The starting design is a 124-residue nanobody directed at a DsrE family protein from Sulfoacidibacillus. It has no reliably modelled position on that target, so none of its contacts can be assigned. All structures and binding outcomes described here come from computer prediction, not from experiment.

Target sequence: MGNTTNSKGKMGIMIVSKDEQRVKVALSLALHIQEAPEQDGVSHLEVYLFAEATDLIDHASDEIKQMISELISRGVMVGACKNLVDAYHVHEKAIALNLQVSGANATLGRWANEHYVTLSF

Starting nanobody: QVQLVESGGSLVQPGGSLRLSCAASGRTSSIRSMGWFRQAPGKEREFVAAINLGNGYINYADSAKGRFTLSRDNTKNTVYLQMNSLKPDDTAVYYCAAVALDSGGSKRRLKKYWGQGTQVTVSS

Computed backbone of the complex, before any changes:
């Protein structure tokens, strides 16, 4: 009764590939979850760019950048790994995309502790 | 289908504070998120902050973190942007934006709606 009304799940989508077709599938899934009817929705959705997907910050097509920007404007956290952003020298471009630059350990720890269902692409 | 009216833009001194508000009307039950963008002269419109009205999560642009706070009233029809420690680089037209489900089609599409903008000028 008290805090039982909001049992909707939480989802984390980790994008590790720079293959644009796979990335488009992951981002499209995130957008469709955002558009889902109330019974199919989640209470929290996060997207995190990691590994080779860090390259997308520099080299993504306009379509990929538009999908990321749309998620962000809908209040979806879209993050990227700090160490990889630094190694790829894409900090300014990450800022331009409004990505949340943070450590992967902090994101994965939060997902584990807060019981996110996770998918990897 | 959704109308947005911004208010609160003003001329302020560096280091000052300002609170913007954006009131939504029309089909407000269809609104899924609300937020702010800004456009400085000669620059592209840039994201500032947005709130997901379903779960309350707030995204901030890096330039806004620590200085700006987005909030909403209990009706979820109005959002506020509290801007502290203002700098000349914050000078821009600030636009309210809402993302709402398009009621006119059979597709599940979200559409972005914009206000007319309110001018914020930070100068010494």
């Amino acid at each position: 009764m008290g805090n039982t009304t909001n049992s909707k799940g939480k989802m984390g989508i980790m994008i590790v590939s720079k293959d644009e077709q796979r990335v488009k599938v992951a981002l499209s899934l995130a957008l469709h979850i955002q558009e889902a009817p109330e019974q199919d929705g989640v209470s929290h959705l996060e997207v995190y760019l990691f590994a080779e997907a860090t390259d997308l910050i520099d080299h993504a097509s306009d379509e990929i950048k538009q999908m990321i920007s749309e998620l962000i404007s809908r209040g979806v956290m879209v993050g990227a790994c700090k160490n990889l952003v630094d190694a790829y020298h894409v900090h300014e471009k990450a800022i331009a995309l409004n990505l949340q630059v943070s450590g992967a350990n902090a994101t994965l720890g939060r997902w584990a502790n807060e019981h996110y269902v996770t998918l990897s692409f | 289908q959704v109308q947005l009216v911004e208010s609160g833009g003003s001329l302020v001194q560096p280091g000052g504070s300002l609170r913007l508000s954006c009131a939504a009307s029309g089909r407000t039950s269809s609104i899924r998120s609300m937020g702010w963008f800004r456009q400085a002269p000669g620059k592209e419109r840039e994201f500032v902050a947005a709130i997901n009205l379903g779960n309350g999560y707030i995204n901030y642009a890096d330039s806004a973190k620590g200085r700006f706070t987005l909030s909403r009233d209990n009706t979820k029809n109005t959002v506020y942007l509290q801007m502290n420690s203002l700098k000349p680089d914050d000078t821009a037209v600030y636009y309210c934006a809402a993302v709402a489900l398009d009621s006119g089609g059979s597709k599940r599409r979200l559409k972005k709606y914009w206000g007319q903008g309110t001018q914020v000028t930070v100068s010494s």

Residues are numbered sequentially along each chain, not by an antibody scheme. Each mutant is built on and compared with the reference, meaning the best design so far.

## Mutant 1: R32→G

R32 lies in the binder's CDR1, with no known partner. Is predicted binding preserved in the R32→G mutant?

No, it is reduced, and the starting design remains the reference. Glycine removes a charged side chain and loosens the backbone, but with neither design placed reliably, the cause is unclear.

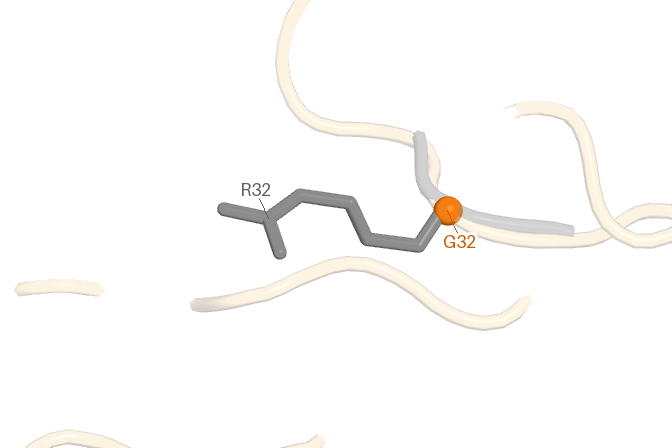
R32→G, with the old binder laid onto the new pose and no target residue near enough to draw; close-ups show old side chains in gray, new ones in orange and target residues in blue. Only one of the repeated predictions is pictured each time, with dashes for its possible hydrogen bonds; some don't hold up in repeat predictions, and the text doesn't count them.

## Mutant 2: Y57→Q

The binder's Y57, in CDR2, has no assigned contacts. Does Y57→Q improve the modelled fit to the target?

No, predicted binding worsens, and tyrosine stays. Trading the ring for a flexible amide leaves the pose uncertain, so contacts offer no explanation.

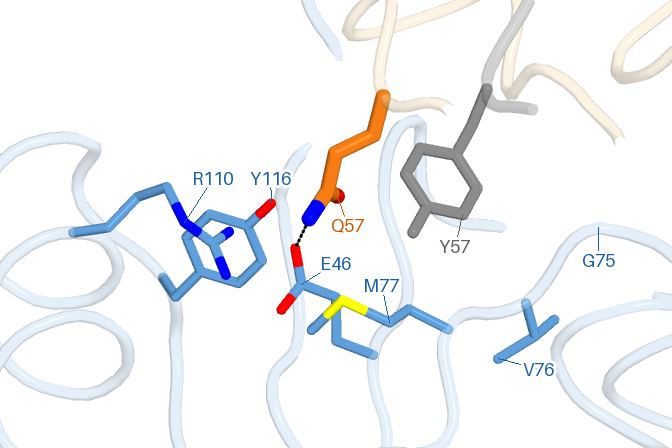
Y57→Q, with target residues E46, G75, V76, M77, R110 and Y116.

## Mutant 3: Y57→I

The same CDR2 tyrosine, without an established partner, now becomes a branched hydrocarbon. How does predicted affinity change with Y57→I?

It falls, and the replacement is dropped. The nanobody still lacks a dependable position, so the loss cannot be traced to any interaction.

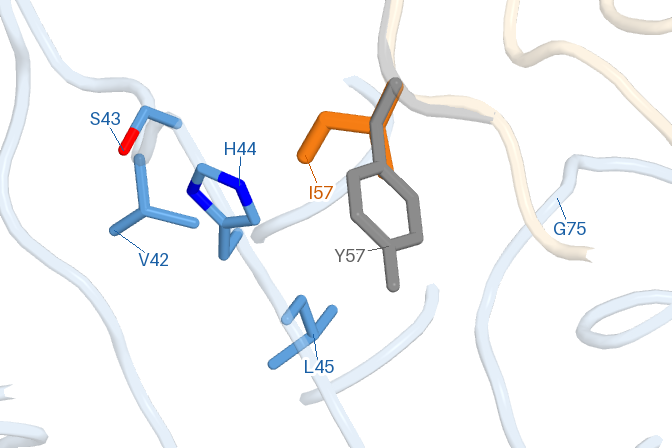
Y57→I, with the old binder laid onto the new pose, beside target V42, S43, H44, L45 and G75.

## Mutant 4: G54→R, Y57→N and K112→R

The binder's G54 and Y57 lie in CDR2 and K112 in CDR3, all without assigned contacts. Are G54→R, Y57→N and K112→R together expected to benefit engagement of the target?

Yes, the predicted benefit is large, and this mutant becomes the reference. A definite pose emerges. R54 hydrogen-bonds to the backbone of target V42 and rests against S43, while N57 bonds to the backbone of target G75. R112 forms a salt bridge with target E70 and a hydrogen bond with S73, although it lies near the like-charged R74.

Polar anchors on two target loops and a helix plausibly fix the nanobody's orientation. Because the replacements arrive together, none can be credited alone.

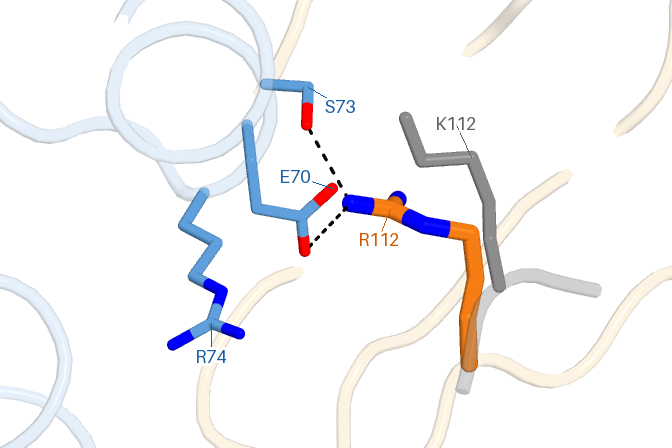
K112→R, with target E70, S73 and R74.

## Mutant 5: N55→L

In CDR2, the binder's N55 hydrogen-bonds to the backbone of target S43 and leans on H44. Is the N55→L version predicted to be a better binder than the reference?

No, it is predicted to be far poorer, and asparagine stays. The pose becomes unreliable. Leucine is similar in size but has no side-chain hydrogen-bonding group, which suggests that this spot needs polarity as well as shape.

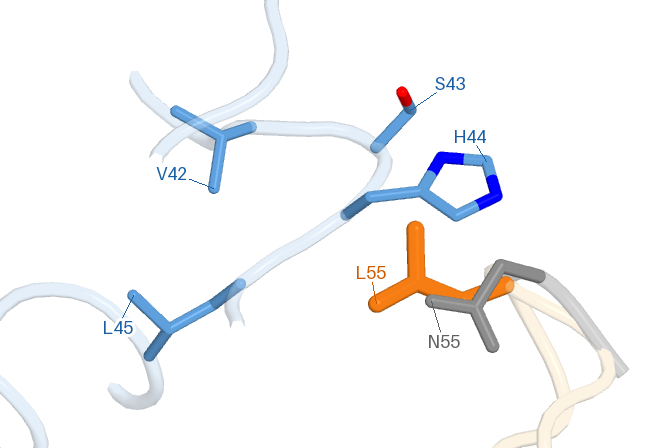
N55→L, with the mutant laid onto the earlier design's pose, beside target V42, S43, H44 and L45.

## Mutant 6: A50→P

The binder's A50, at the start of CDR2, sits against target S73. Does modelled binding survive A50→P?

It is greatly reduced, and the reference stands. Proline still touches S73, but the binder's F47 loses that residue and meets target N98 instead. Proline's rigid ring and missing backbone NH may distort the strand and shift its neighbours.

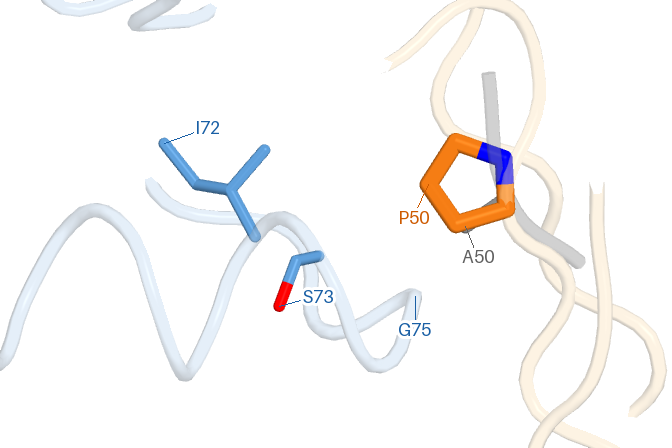
A50→P, with target I72, S73 and G75.

## Mutant 7: R32→L, S33→V and R54→Y

In the binder's CDR1, R32 hydrogen-bonds to the backbone of target Q34 and A36, and S33 lies against target R74. In CDR2, R54 bonds to the backbone of target V42 and touches S43. Do R32→L, S33→V and R54→Y improve predicted complementarity?

No, modelled binding worsens sharply, and all three are discarded. The mutant has no settled placement. Losing two arginines that hold the target's backbone is a likely cause, though the blame cannot be divided among the replacements.

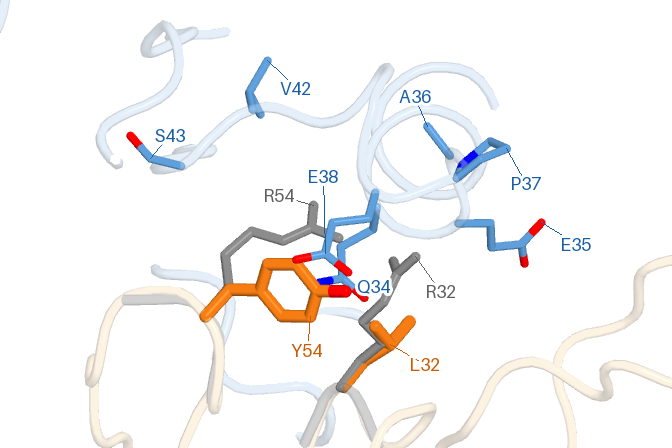
R32→L and R54→Y, with the mutant laid onto the earlier design's pose, beside target Q34, E35, A36, P37, E38, V42 and S43.

## Mutant 8: L101→I

The binder's L101, in CDR3, only grazes target E35. What happens to predicted affinity with L101→I?

It holds about steady, so leucine is retained. Isoleucine makes the same glancing contact, and the binder's R108 gains hydrogen bonds to the backbone of target E35 and A36 without a clear benefit. So marginal a position probably cannot distinguish the two isomers.

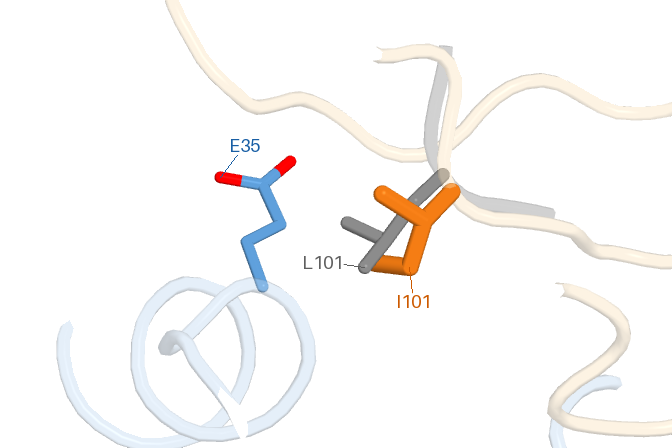
L101→I, with target E35.

## Mutant 9: L110→G

The binder's L110, also in CDR3, presses against target Q34, E35 and R74. Can L110→G be regarded as beneficial in the model?

Yes, it benefits predicted binding and gives a new reference. G110 hydrogen-bonds through its backbone to target E35. Elsewhere in the binder, R54 gains a bond to the backbone of target A36, V99 reaches R74 and L101 meets P37, while R32 loses its bond to Q34. Leucine may have fitted awkwardly among three polar residues, and removing it could let the loops settle.

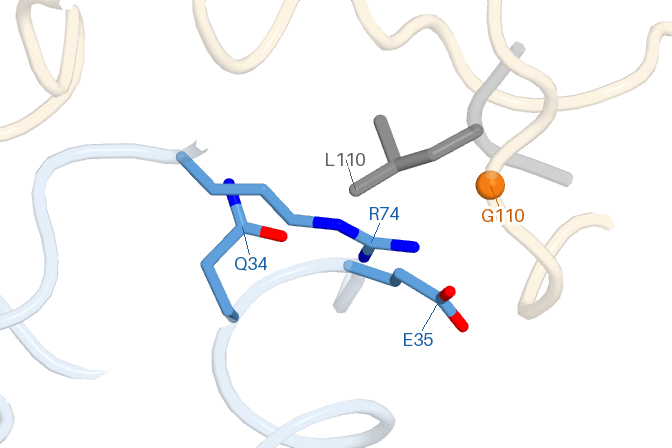
L110→G, with target Q34, E35 and R74.

## Mutant 10: R32→I

The binder's R32 now hydrogen-bonds to the backbone of target A36. Is the R32→I version expected to outperform the reference?

No, it is a far poorer binder in the prediction, and arginine stays. The pose is no longer trustworthy. This replacement isolates position 32, and suggests that arginine's reach and hydrogen-bond donors matter: isoleucine offers neither, nor did glycine or leucine.

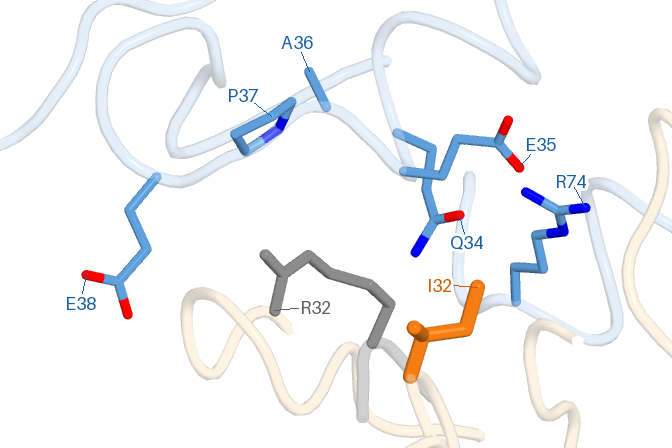
R32→I, with target Q34, E35, A36, P37, E38 and R74.

## Mutant 11: R54→N

In the current reference, the binder's R54 hydrogen-bonds to the backbone of target I33 and A36. Is predicted binding maintained with R54→N?

Yes, it is essentially preserved, but without a clear gain the reference keeps arginine. N54 bonds to the backbone of target Q34, and the binder's A50 gains contact with target R74. Positive charge appears dispensable here when another side chain can engage the same stretch of backbone.

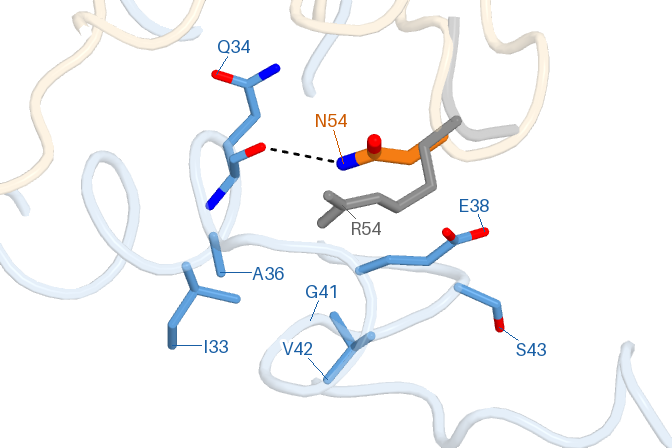
R54→N, with target I33, Q34, A36, E38, G41, V42 and S43.

## Mutant 12: G110→F

The binder's G110 makes a backbone hydrogen bond to target E35. Does G110→F give a better computed match to the target?

Yes, predicted binding improves, and this mutant becomes the reference. F110 lies against E35 in place of that bond. The binder's R108 gains a hydrogen bond to the E35 backbone, while L101 loses contact with target P37.

Since phenylalanine beats glycine, which beats leucine, size alone cannot explain this position. A flat ring may cover E35 without the crowding that branched leucine perhaps causes near target Q34 and R74.

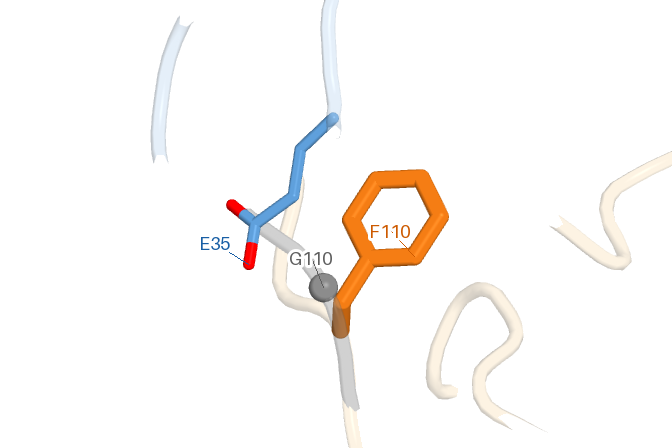
G110→F, with target E35.

## Mutant 13: I51→L

The binder's I51, in CDR2, has only slight contact with target R74 and G75. How does predicted affinity respond to I51→L?

It stays about level, and isoleucine is kept. Leucine is just as peripheral. The binder's A50 gains contact with target R74, and N52 bonds to the backbone of target G75, with no clear payoff. This side chain probably serves the nanobody's fold more than the interface.

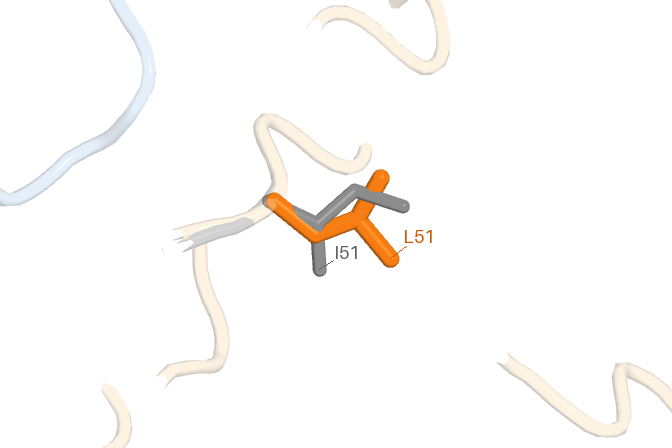
I51→L, with no target residue near enough to draw.

## Mutant 14: V99→I

The binder's V99, in CDR3, rests against target R74. Is V99→I predicted to help engagement?

No, it makes little difference to the prediction, and valine stays. Isoleucine keeps the contact, and the binder's S33 adds a hydrogen bond to the R74 backbone. Either branched hydrocarbon seems adequate beside the long target side chain.

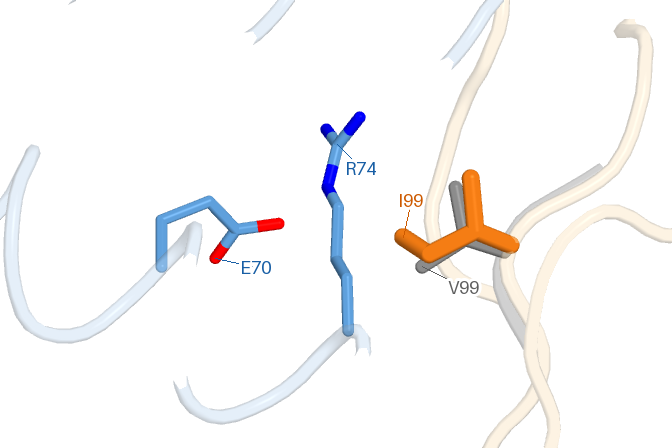
V99→I, with target E70 and R74.

## Mutant 15: V99→E

The same valine, lying against target R74, now becomes an acid. Is the V99→E version modelled as a better binder than the reference?

No, it is predicted to be much poorer, and it is rejected. E99 keeps touching R74, forms a salt bridge with it and hydrogen-bonds to target Q34. However, the binder's R32 and R108 both lose their bonds to the backbone of target E35, and R108 leaves P37. The cost of stripping water from a carboxylate, together with that weakened hold on the target, probably outweighs the new ion pair.

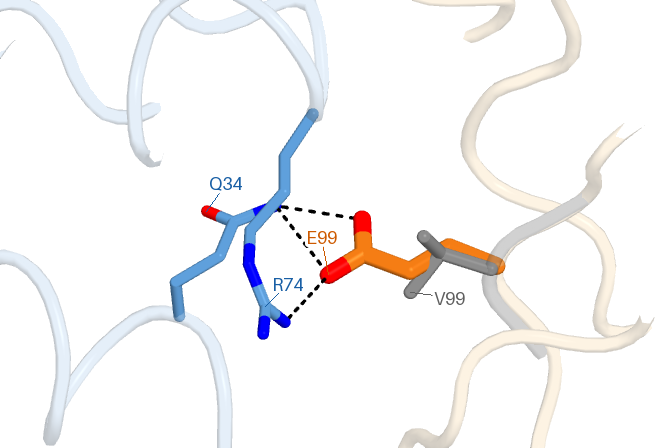
V99→E, with the old binder laid onto the new pose, beside target Q34 and R74.

## The best design and what the target favors

The best design is mutant 12, which carries G54→R, Y57→N, L110→F and K112→R relative to the start. It is predicted to bind far better than the starting nanobody, with a confidently modelled interface.

Final nanobody: QVQLVESGGSLVQPGGSLRLSCAASGRTSSIRSMGWFRQAPGKEREFVAAINLRNGNINYADSAKGRFTLSRDNTKNTVYLQMNSLKPDDTAVYYCAAVALDSGGSKRRFKRYWGQGTQVTVSS

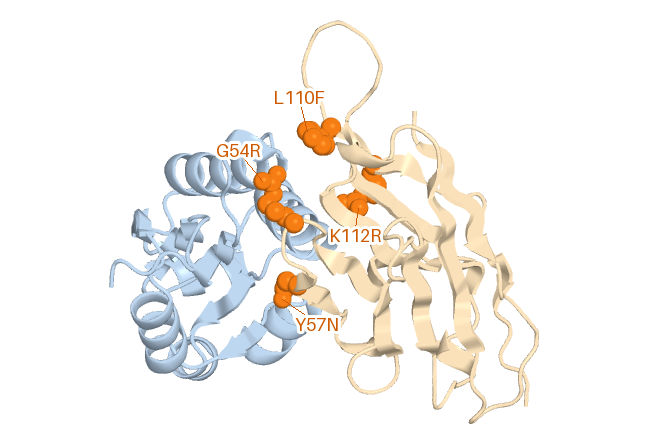
The whole final complex, with the target in pale blue, the binder in pale orange and side chains that differ from the start as orange spheres.

The predictions favor polar side chains that grip the target's exposed backbone. The binder's R32, R54 and R108 bond along target Q34 to A36, N55 holds S43, and N57 and N59 hold G75, I72 and V76. Arginine at 32 and asparagine at 55 have the clearest individual support, while position 54 accepts either.

Around the target helix spanning E70 to R74, the modelled interface uses the binder's R112 for a salt bridge and F37, F47 and A50 for close contact with S73. The binder's D62 extends the footprint to target I95 and N98. F37, F47, N59, D62 and R108 are never varied, and N57 and R112 are tested only jointly with R54, so their individual importance is uncertain.

Phenylalanine is the best residue tried at binder position 110, beside target E35, and valine or isoleucine suits position 99, beside target R74. Conservative replacements at 51 and 101 matter little. The predictions argue against hydrophobic replacements at 32 and 55, proline at 50, and glutamate at 99, even though it forms a salt bridge.